Side-chain changes in a minibinder modelled against a Flavobacteriales exonuclease

The target is a 3'-5' exonuclease from Flavobacteriales, or possibly one domain of it. The site spans several strands and the helices and loops around them. The binder has 76 residues and initially meets the site mostly through its second helix.

Target sequence: MYDKNKIVILDLEATCWEQNSSYQRSLSEIIEIGVCVLDINTGGITQNEGILVKPFKSEVSAFCTELTTLTQEMLDTKGVTLSEACMILREEYKTETLVWASYGEYDKKMLENQCRKWSILYPMNDNHINVKYVFLCT

Starting binder sequence: MTAEEAYKKLEKALKRLENNDPKKGRKGRDFLYFIAYGVIIKILFDDDDDDEELKKELLAAWKRLPKALRKAFKKI

Here is the predicted structure of the unmutated complex.
């Protein structure tokens, strides 16, 4: 049953480097999908998780660990594949039907690009809210 | 939920982000709360054009975050 009062909130972390060259950005891979469900009538937040994701080829740099607190060991021991993470999103968060939101367009584009790159079925629908614009009034 | 209630919750999330050393804890949960209450505020702004003071207060709260932390959220 579609619940029009629920919005999925999503925030990605990805491998990153201090230099952040175009080549390094092309190597970036999702390592955590922060996700929760917001009830827009009550302001209640449920199902708040950080889904740890094993990168296919990228490694967690010291710079990345400083920004995200994620280590290679955490991903190796507790991470799921990106395919498994997308299945969790579809099945437990109903992301194919619920409106979803992120800060900025980067997370939407990153997930789209990673799913395309690794031949994974994209789990989100087209009804996306970009919250960044609340803060661009100046 | 009212605009004032949403603002208070968002300010609380921002204060928690200000007080967290990015290196010491999981900032992701606090950022999810920030995004979530931003959604509520966006919906309220779309319904009420008279909330410009609330927008100004939210921007001021956002600018109080350390520059390094704002850059981390914007993926600079």
């Amino acid at each position: 049953m579609y619940d029009k009062n629920k919005i999925v909130i999503l925030d990605l972390e990805a491998t990153c480097w201090e230099q952040n060259s175009s080549y390094q950005r092309s190597l970036s891979e999702i390592i955590e999908i922060g996700v929760c469900v917001l009830d827009i009538n009550t302001g209640g937040i449920t199902q708040n998780e950080g889904i740890l994701v094993k990168p296919f080829k990228s490694e967690v740099s010291a710079f990345c660990t400083e920004l995200t607190t994620l280590t290679q060991e955490m991903l190796d021991t507790k991470g799921v594949t990106l395919s498994e993470a997308c299945m969790i999103l579809r099945e437990e968060y109903k992301t194919e039907t619920l409106v979803w939101a992120s800060y900025g367009e980067y997370d939407k584009k990153m997930l789209e690009n990673q799913c395309r790159k690794w031949s994974i079925l994209y789990p989100m629908n087209d009804n996306h809210i970009n919250v960044k614009y609340v803060f661009l009034c100046t | 939920m009212t605009a004032e209630e949403a603002y208070k919750k968002l300010e609380k999330a921002l204060k928690r982000l200000e007080n967290n050393d990015p290196k010491k804890g999981r900032k992701g949960r606090d950022f999810l709360y920030f995004i979530a209450y931003g959604v509520i505020i966006k919906i309220l702004f779309d319904d009420d054009d008279d909330d410009e003071e609330l927008k100004k207060e939210l921007l001021a709260a956002w600018k109080r975050l350390p520059k390094a932390l704002r850059k981390a959220f914007k993926k600079i």

Nothing here is measured in a laboratory: the structures are predictions, and each effect is judged by a computed score for the interface. Every round alters the best design so far, and the changes are dropped unless they improve on it.

Round 1 makes K42L in the second helix, where lysine lies against target Ile129 and Val134. The variant scores level with the starting design and is not kept. Leucine retains Val134 and trades Ile129 for Val131, suggesting that either side chain offers enough hydrocarbon for this patch.

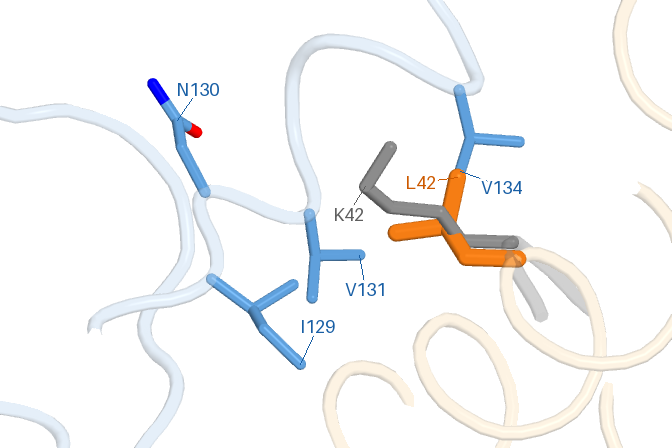
K42L near target Ile129, Val131 and Val134, with the old side chain gray, the new one orange and the target's residues blue. The close-ups each come from a single predicted structure, whose polar contacts are dashed; the discussion ignores those that don't recur across predictions.

Round 2 introduces I41D at the neighbouring position, whose isoleucine only grazes target Val134. This design ranks worse, and no reliable complex is predicted. So slight a contact explains little, though aspartate may be unwelcome beside a nonpolar surface and tends to weaken helices.

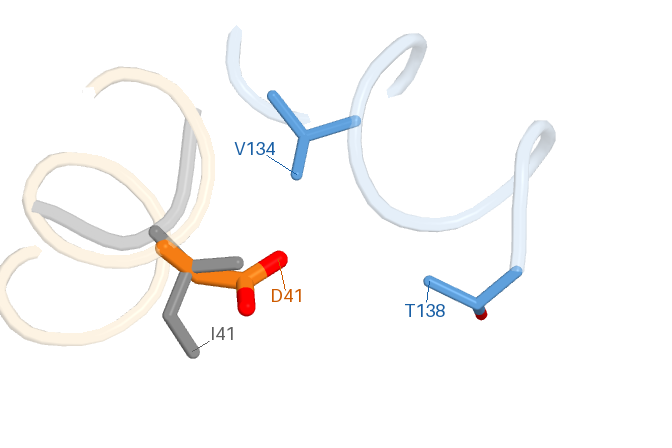
I41D with target Val134 and Thr138.

Round 3 pairs K23T with Y37N. Binder Lys23, in a loop, has no lasting target contact, while Tyr37 rests on target Gly43 and Ile45 and hydrogen-bonds to the Gly43 backbone. The pair is inferior by the score, and its placement is uncertain. Loss of the tyrosine ring is a plausible cause, but the two changes are not separated.

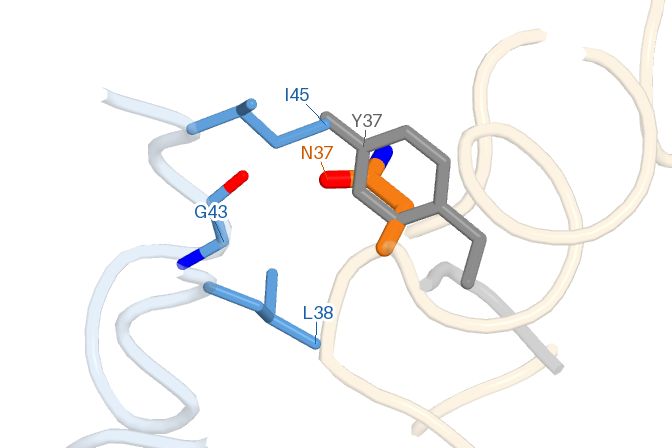
Y37N with target Leu38, Gly43 and Ile45.

In round 4, A36R replaces a second-helix alanine nestled among target Ile9, Leu38 and Ile45. It scores below the starting design, with no dependable pose. These nonpolar residues probably leave neither room for arginine nor a partner for its charge.

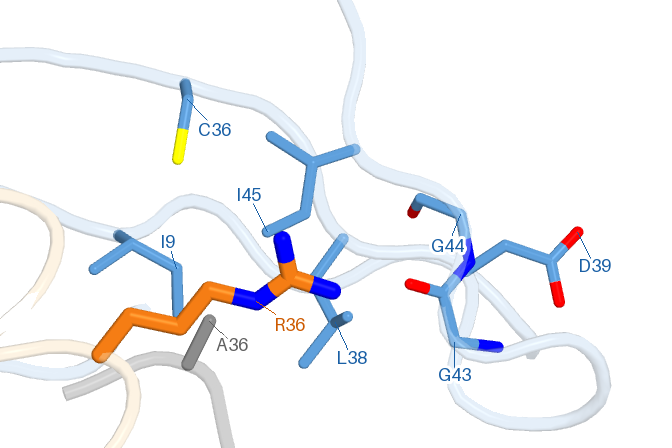
A36R, laid onto the earlier pose, with target Ile9, Leu38 and Ile45.

Round 5 tries K23R on the loop lysine that lacks a consistent target partner. The ranking is essentially unchanged, so lysine stays. Arginine reaches target Glu66, but this peripheral contact appears to add little.

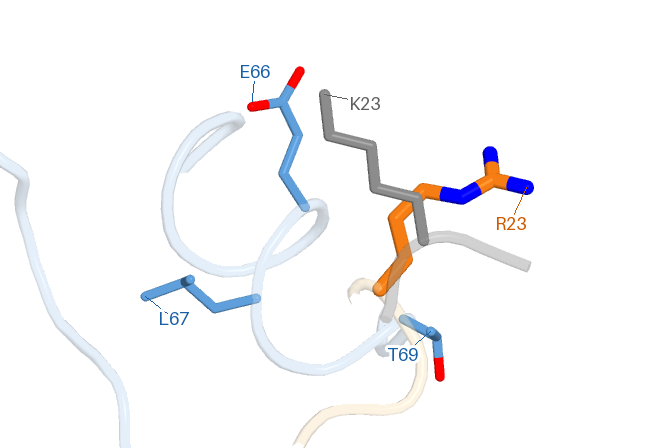
K23R with target Glu66, Leu67 and Thr69.

Round 6 combines R26K and G38K in the second helix. Binder Arg26 forms a salt bridge with target Glu32, and binder Gly38 brushes target Val131 and Val134. The design ranks worse and cannot be placed with confidence. Lysine at position 26 preserves the charge, so crowding at position 38 is the likelier, though unproven, cause.

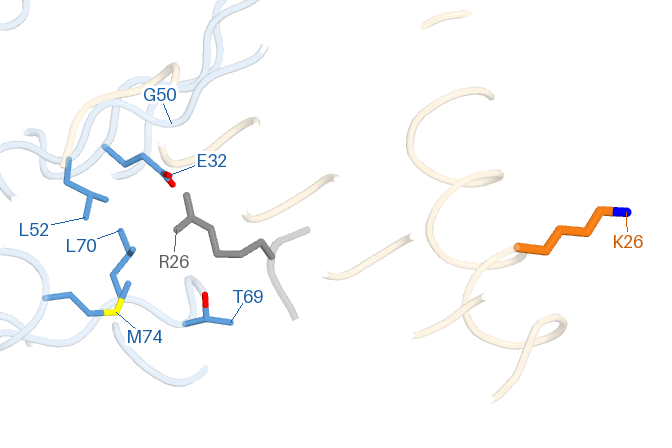
R26K, laid onto the earlier pose, with target Glu32, Gly50 and Leu52.

Round 7 makes L32R, where the second-helix leucine sits on target strand residues Ile9, Leu10, Gly34, Val35 and Cys36. It scores above the starting design and becomes the best design so far. Arginine keeps all these contacts except Leu10, touches target Asp11 and hydrogen-bonds to target Asn48, while the binder's Arg26 loses its salt bridge. The long stem seems to stand in for leucine as the tip finds polar partners.

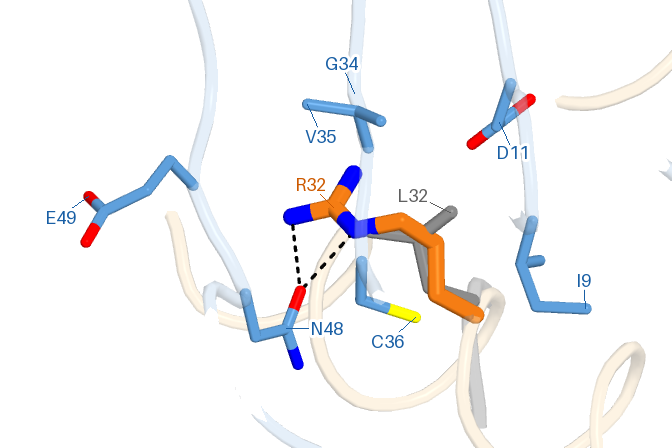
L32R with target Ile9, Asp11, Gly34, Val35, Cys36 and Asn48.

Round 8 brings W62K and K75M together. Binder Trp62, in the third helix, lies on target Tyr103, and Lys75, in the C-terminal loop, on target Tyr106. The result is far superior by the score, and both changes are carried forward. The binder shifts: its Lys62 meets target Phe135 and Leu136, its Leu65 takes up Tyr103, and Met75 stays on Tyr106, while Met1 loses a backbone hydrogen bond to target Asn41. Removing the bulky tryptophan may let the helix settle differently, but this round alone cannot assign the credit.

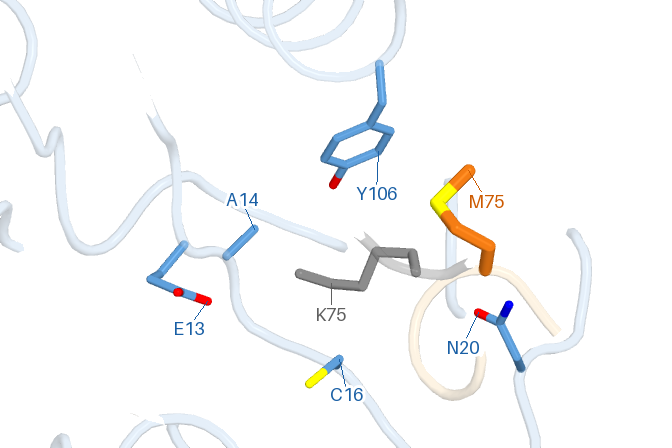
K75M with target Glu13, Cys16, Asn20 and Tyr106.

Round 9 tests R32F. Here the arginine contacts target Ile9, Asp11 and Gly34 to Cys36, and hydrogen-bonds to Asn48 and the Glu49 backbone. The variant ranks far worse, and no credible pose emerges. Phenylalanine cannot make those bonds, and since leucine did give a modelled complex, the rigid ring probably also fits poorly.

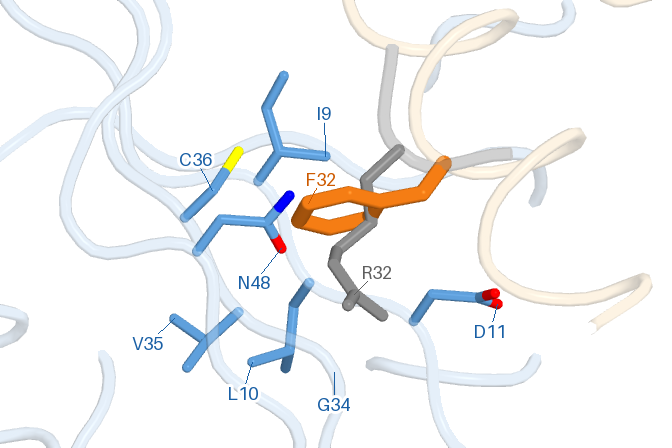
R32F with target Ile9, Asp11, Cys36 and Asn48.

In round 10, M1L alters the binder's first residue, which skims target Asn41, Thr42 and Gly43. It scores far below the best design so far. Leucine skims the same residues, but the pose moves, with binder Ile35 gaining target Ala101 and Lys62 losing target Leu136. The local contacts do not account for so large a drop.

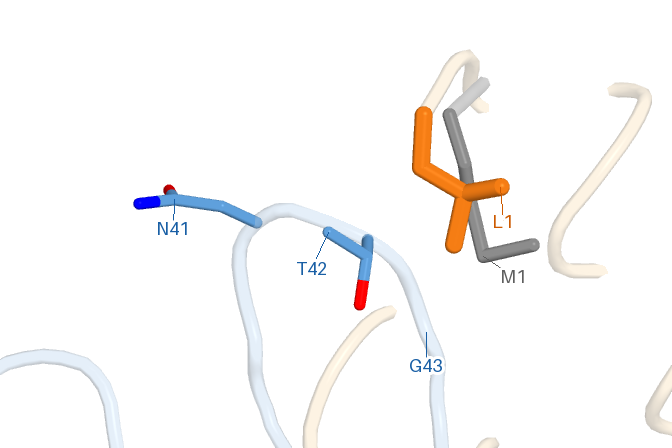
M1L with target Asn41, Thr42 and Gly43.

Round 11 makes I35Y in the second helix, where isoleucine fits among target Ile9, Ser102, Tyr103 and Val131. This is far inferior by the score, leaving the binder's position unresolved. Tyrosine is likely too large for the enclosed space.

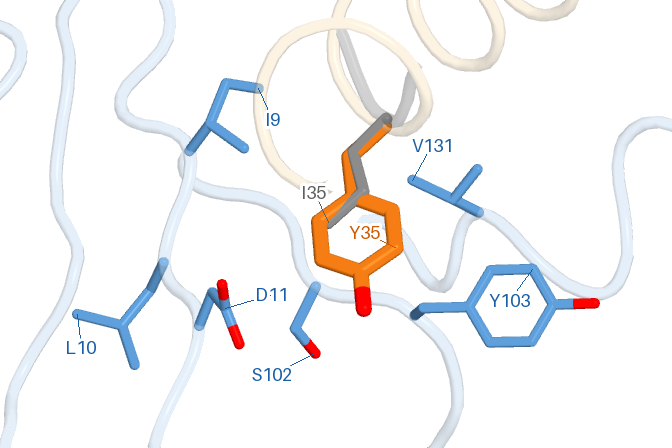
I35Y with target Ile9, Ser102, Tyr103 and Val131.

Round 12 joins K24R and I41V. The binder's loop residue Lys24 touches target Thr69, and Ile41 lightly meets target Val134. Together they rank worse. Arg24 finds no stable partner, Val41 remains marginal, and binder Lys62 exchanges its Leu136 contact for a hydrogen bond to the target's Phe135 backbone. The lost contacts may matter, but neither change is isolated.

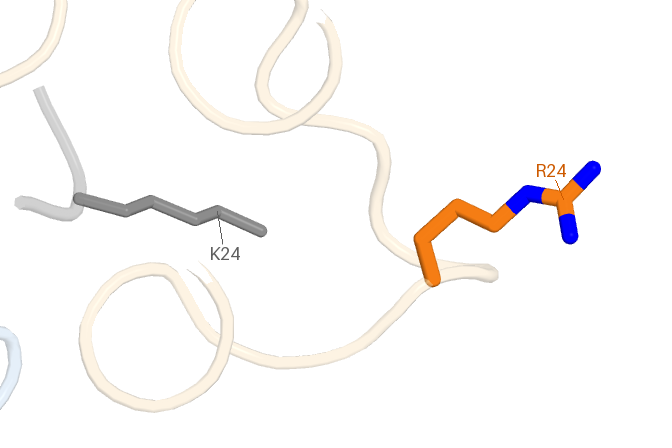
K24R, with the old binder laid onto the new pose and no target residue near enough to draw.

Round 13 applies A36R to the current design, whose alanine still faces target Ile9, Leu38 and Ile45. It scores far below that design, again without a trustworthy pose. The same direction of effect in two backgrounds supports the inference that space here is tight.

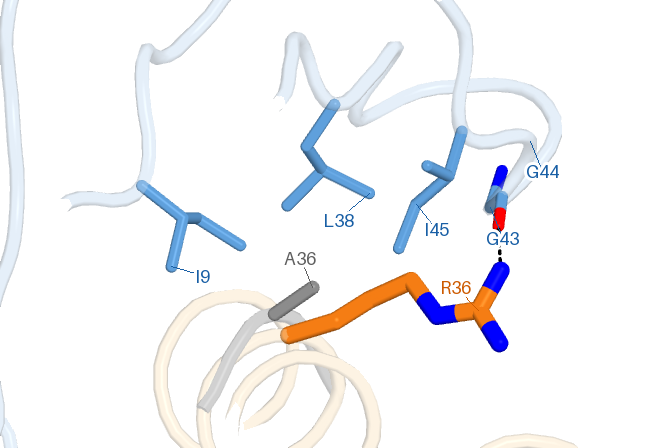
A36R with target Ile9, Leu38, Gly43 and Ile45.

Round 14 makes M75K, restoring the original residue where methionine leans on target Tyr106. The variant ranks far better and is the new best design so far. Lysine keeps Tyr106, forms salt bridges with target Asp11 and Asp107, and hydrogen-bonds to the target's Leu12 backbone. Binder Ala72 gains target Cys16, and Phe73 gains target Asn20 and Arg25. The charge appears to anchor the tail in an acidic site. This design differs from that of round 7 only by W62K, which therefore earns the credit for round 8.

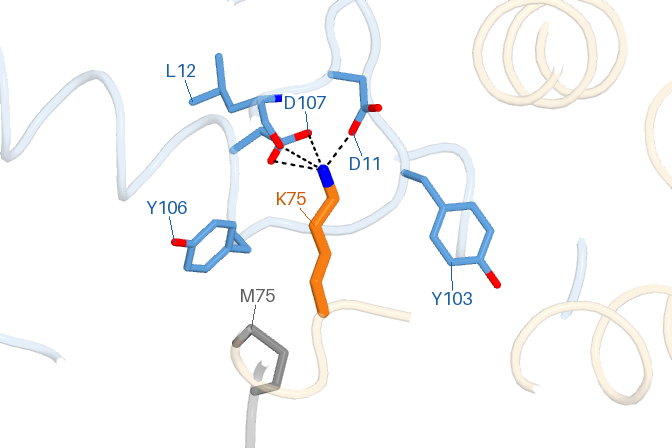
M75K, with the old binder laid onto the new pose, beside target Asp11, Leu12, Tyr106 and Asp107.

Round 15 couples I35L with Y37H. Binder Ile35 contacts target Ile9, Ser102, Tyr103 and Val131, and Tyr37 covers target Ile45. The pair is far inferior by the score. Leucine misses Ser102, and histidine hardly reaches Gly43 and Ile45. Although binder Arg32 gains target Asp11, Phe34 loses target Tyr103, Arg70 loses target Leu67, and Lys71 loses its Asp11 salt bridge. Either change could be disturbing how the helix sits.

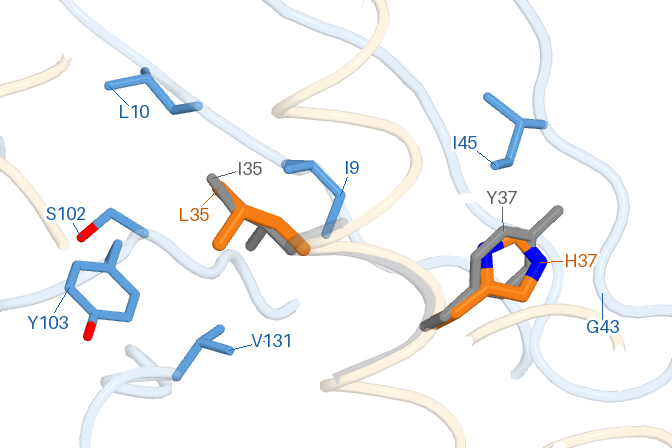
I35L and Y37H with target Ile9, Ile45, Ser102, Tyr103 and Val131.

Round 16 introduces G38R and I40P. Binder Gly38 lies just within reach of target Val131 and Val134, and binder Ile40 rests on target Leu38. The design ranks far worse and yields no convincing complex. Arginine may crowd the valines, as suspected of lysine in round 6, and proline may break the helix; either could suffice.

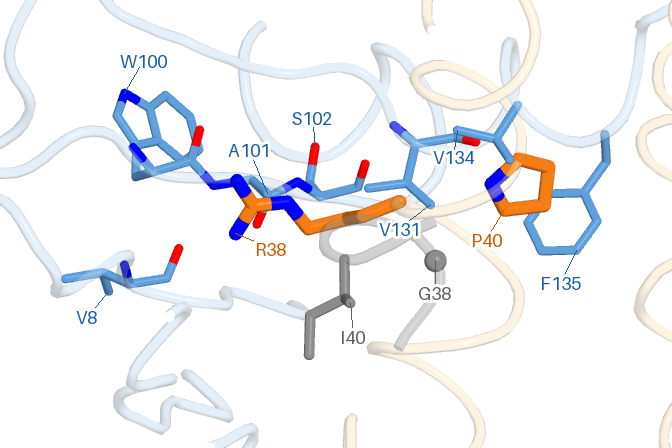
G38R and I40P, laid onto the earlier pose, with target Ser102, Val131, Val134 and Phe135.

Round 17 makes F31L and F34W in the second helix. Binder Phe31 touches target Asp11 and Tyr103, and Phe34 touches Tyr103 and target Phe135. The variant scores far below the best design so far. In a shifted pose, Leu31 keeps only Asp11 and Trp34 has no persistent contact, while binder Tyr37 and Leu58 also lose their packing. The two phenylalanines seem to suit the target's aromatic rings, though their separate contributions are unknown.

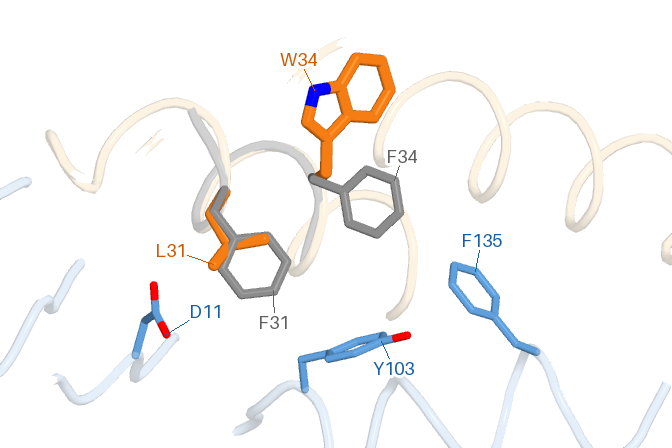
F31L and F34W with target Asp11, Tyr103 and Phe135.

Round 18 tests I35L alone, replacing the isoleucine held by target Ile9, Ser102, Tyr103 and Val131. It ranks far worse. Leucine again misses Ser102, and although binder Val39 gains target Ile7, Leu58 loses target Phe135, Arg70 loses target Leu67, and Lys71 loses its Asp11 salt bridge. Since leucine and isoleucine are the same size, branching probably matters. This change is enough to explain round 15, leaving the effect of Y37H open.

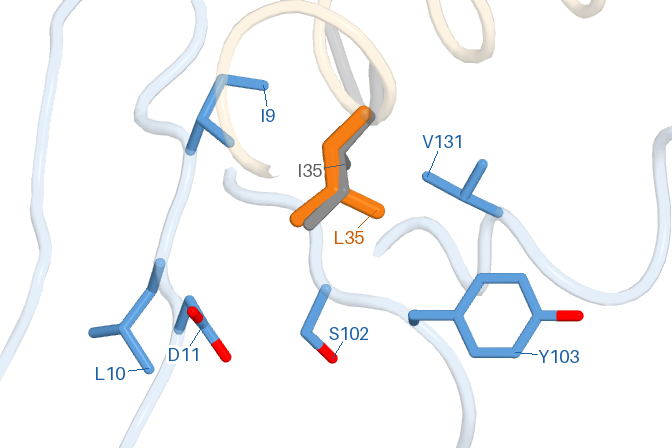
I35L with target Ile9, Ser102, Tyr103 and Val131.

Round 19 combines F73V and K75R in the tail. Binder Phe73 contacts target Cys16, Asn20, Arg25, Ser28 and Tyr106, while Lys75 bridges to target Asp11 and Asp107, bonds to the Leu12 backbone and lies on Tyr106. The pair is inferior by the score. Valine makes no regular contact, and arginine keeps Tyr106 but pairs with target Glu13 instead. Binder Arg70 and Ala72 also lose contacts, so the tail probably loosens through one or both changes.

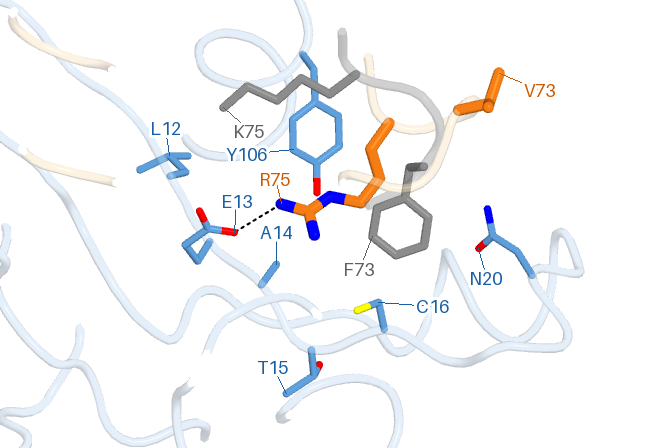
F73V and K75R with target Leu12, Glu13, Cys16, Asn20 and Tyr106.

The best design overall is that of round 14, which differs from the start by L32R and W62K. It ranks far better than the starting design, and its interface is predicted with confidence.

Final binder sequence: MTAEEAYKKLEKALKRLENNDPKKGRKGRDFRYFIAYGVIIKILFDDDDDDEELKKELLAAKKRLPKALRKAFKKI

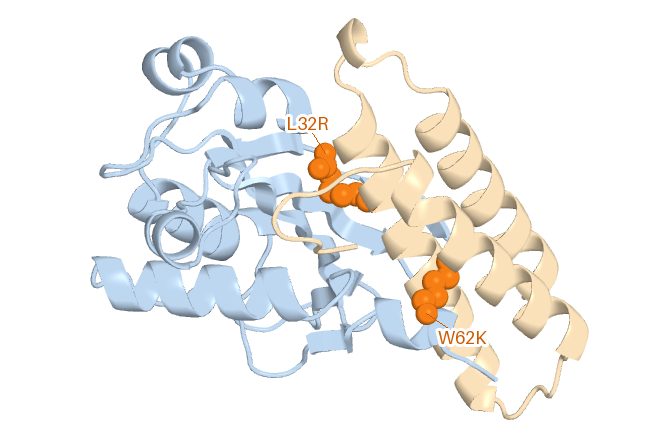
The final complex, with the target pale blue, the binder pale orange and the side chains that differ from the start as orange spheres.

For this target, the predictions favor a closely fitted helix over the nonpolar patch around target Ile9, Leu38, Ile45 and Val131. On the binder, they favor isoleucine at position 35, a small residue at 36, and arginine at 32, which reaches across the strands to target Asn48. Paired changes suggest, less firmly, keeping phenylalanines at 31 and 34 against target Tyr103, tyrosine at 37 and glycine at 38. Beyond this helix, lysine is preferred to tryptophan at 62, and the tail is best served by lysine at 75, facing target Asp11 and Asp107, probably helped by phenylalanine at 73. Positions 23 and 42 tolerate arginine and leucine, respectively. The predictions disfavor leucine or tyrosine at 35, arginine at 36, phenylalanine at 32, aspartate at 41, methionine at 75 and, for unclear reasons, leucine at 1.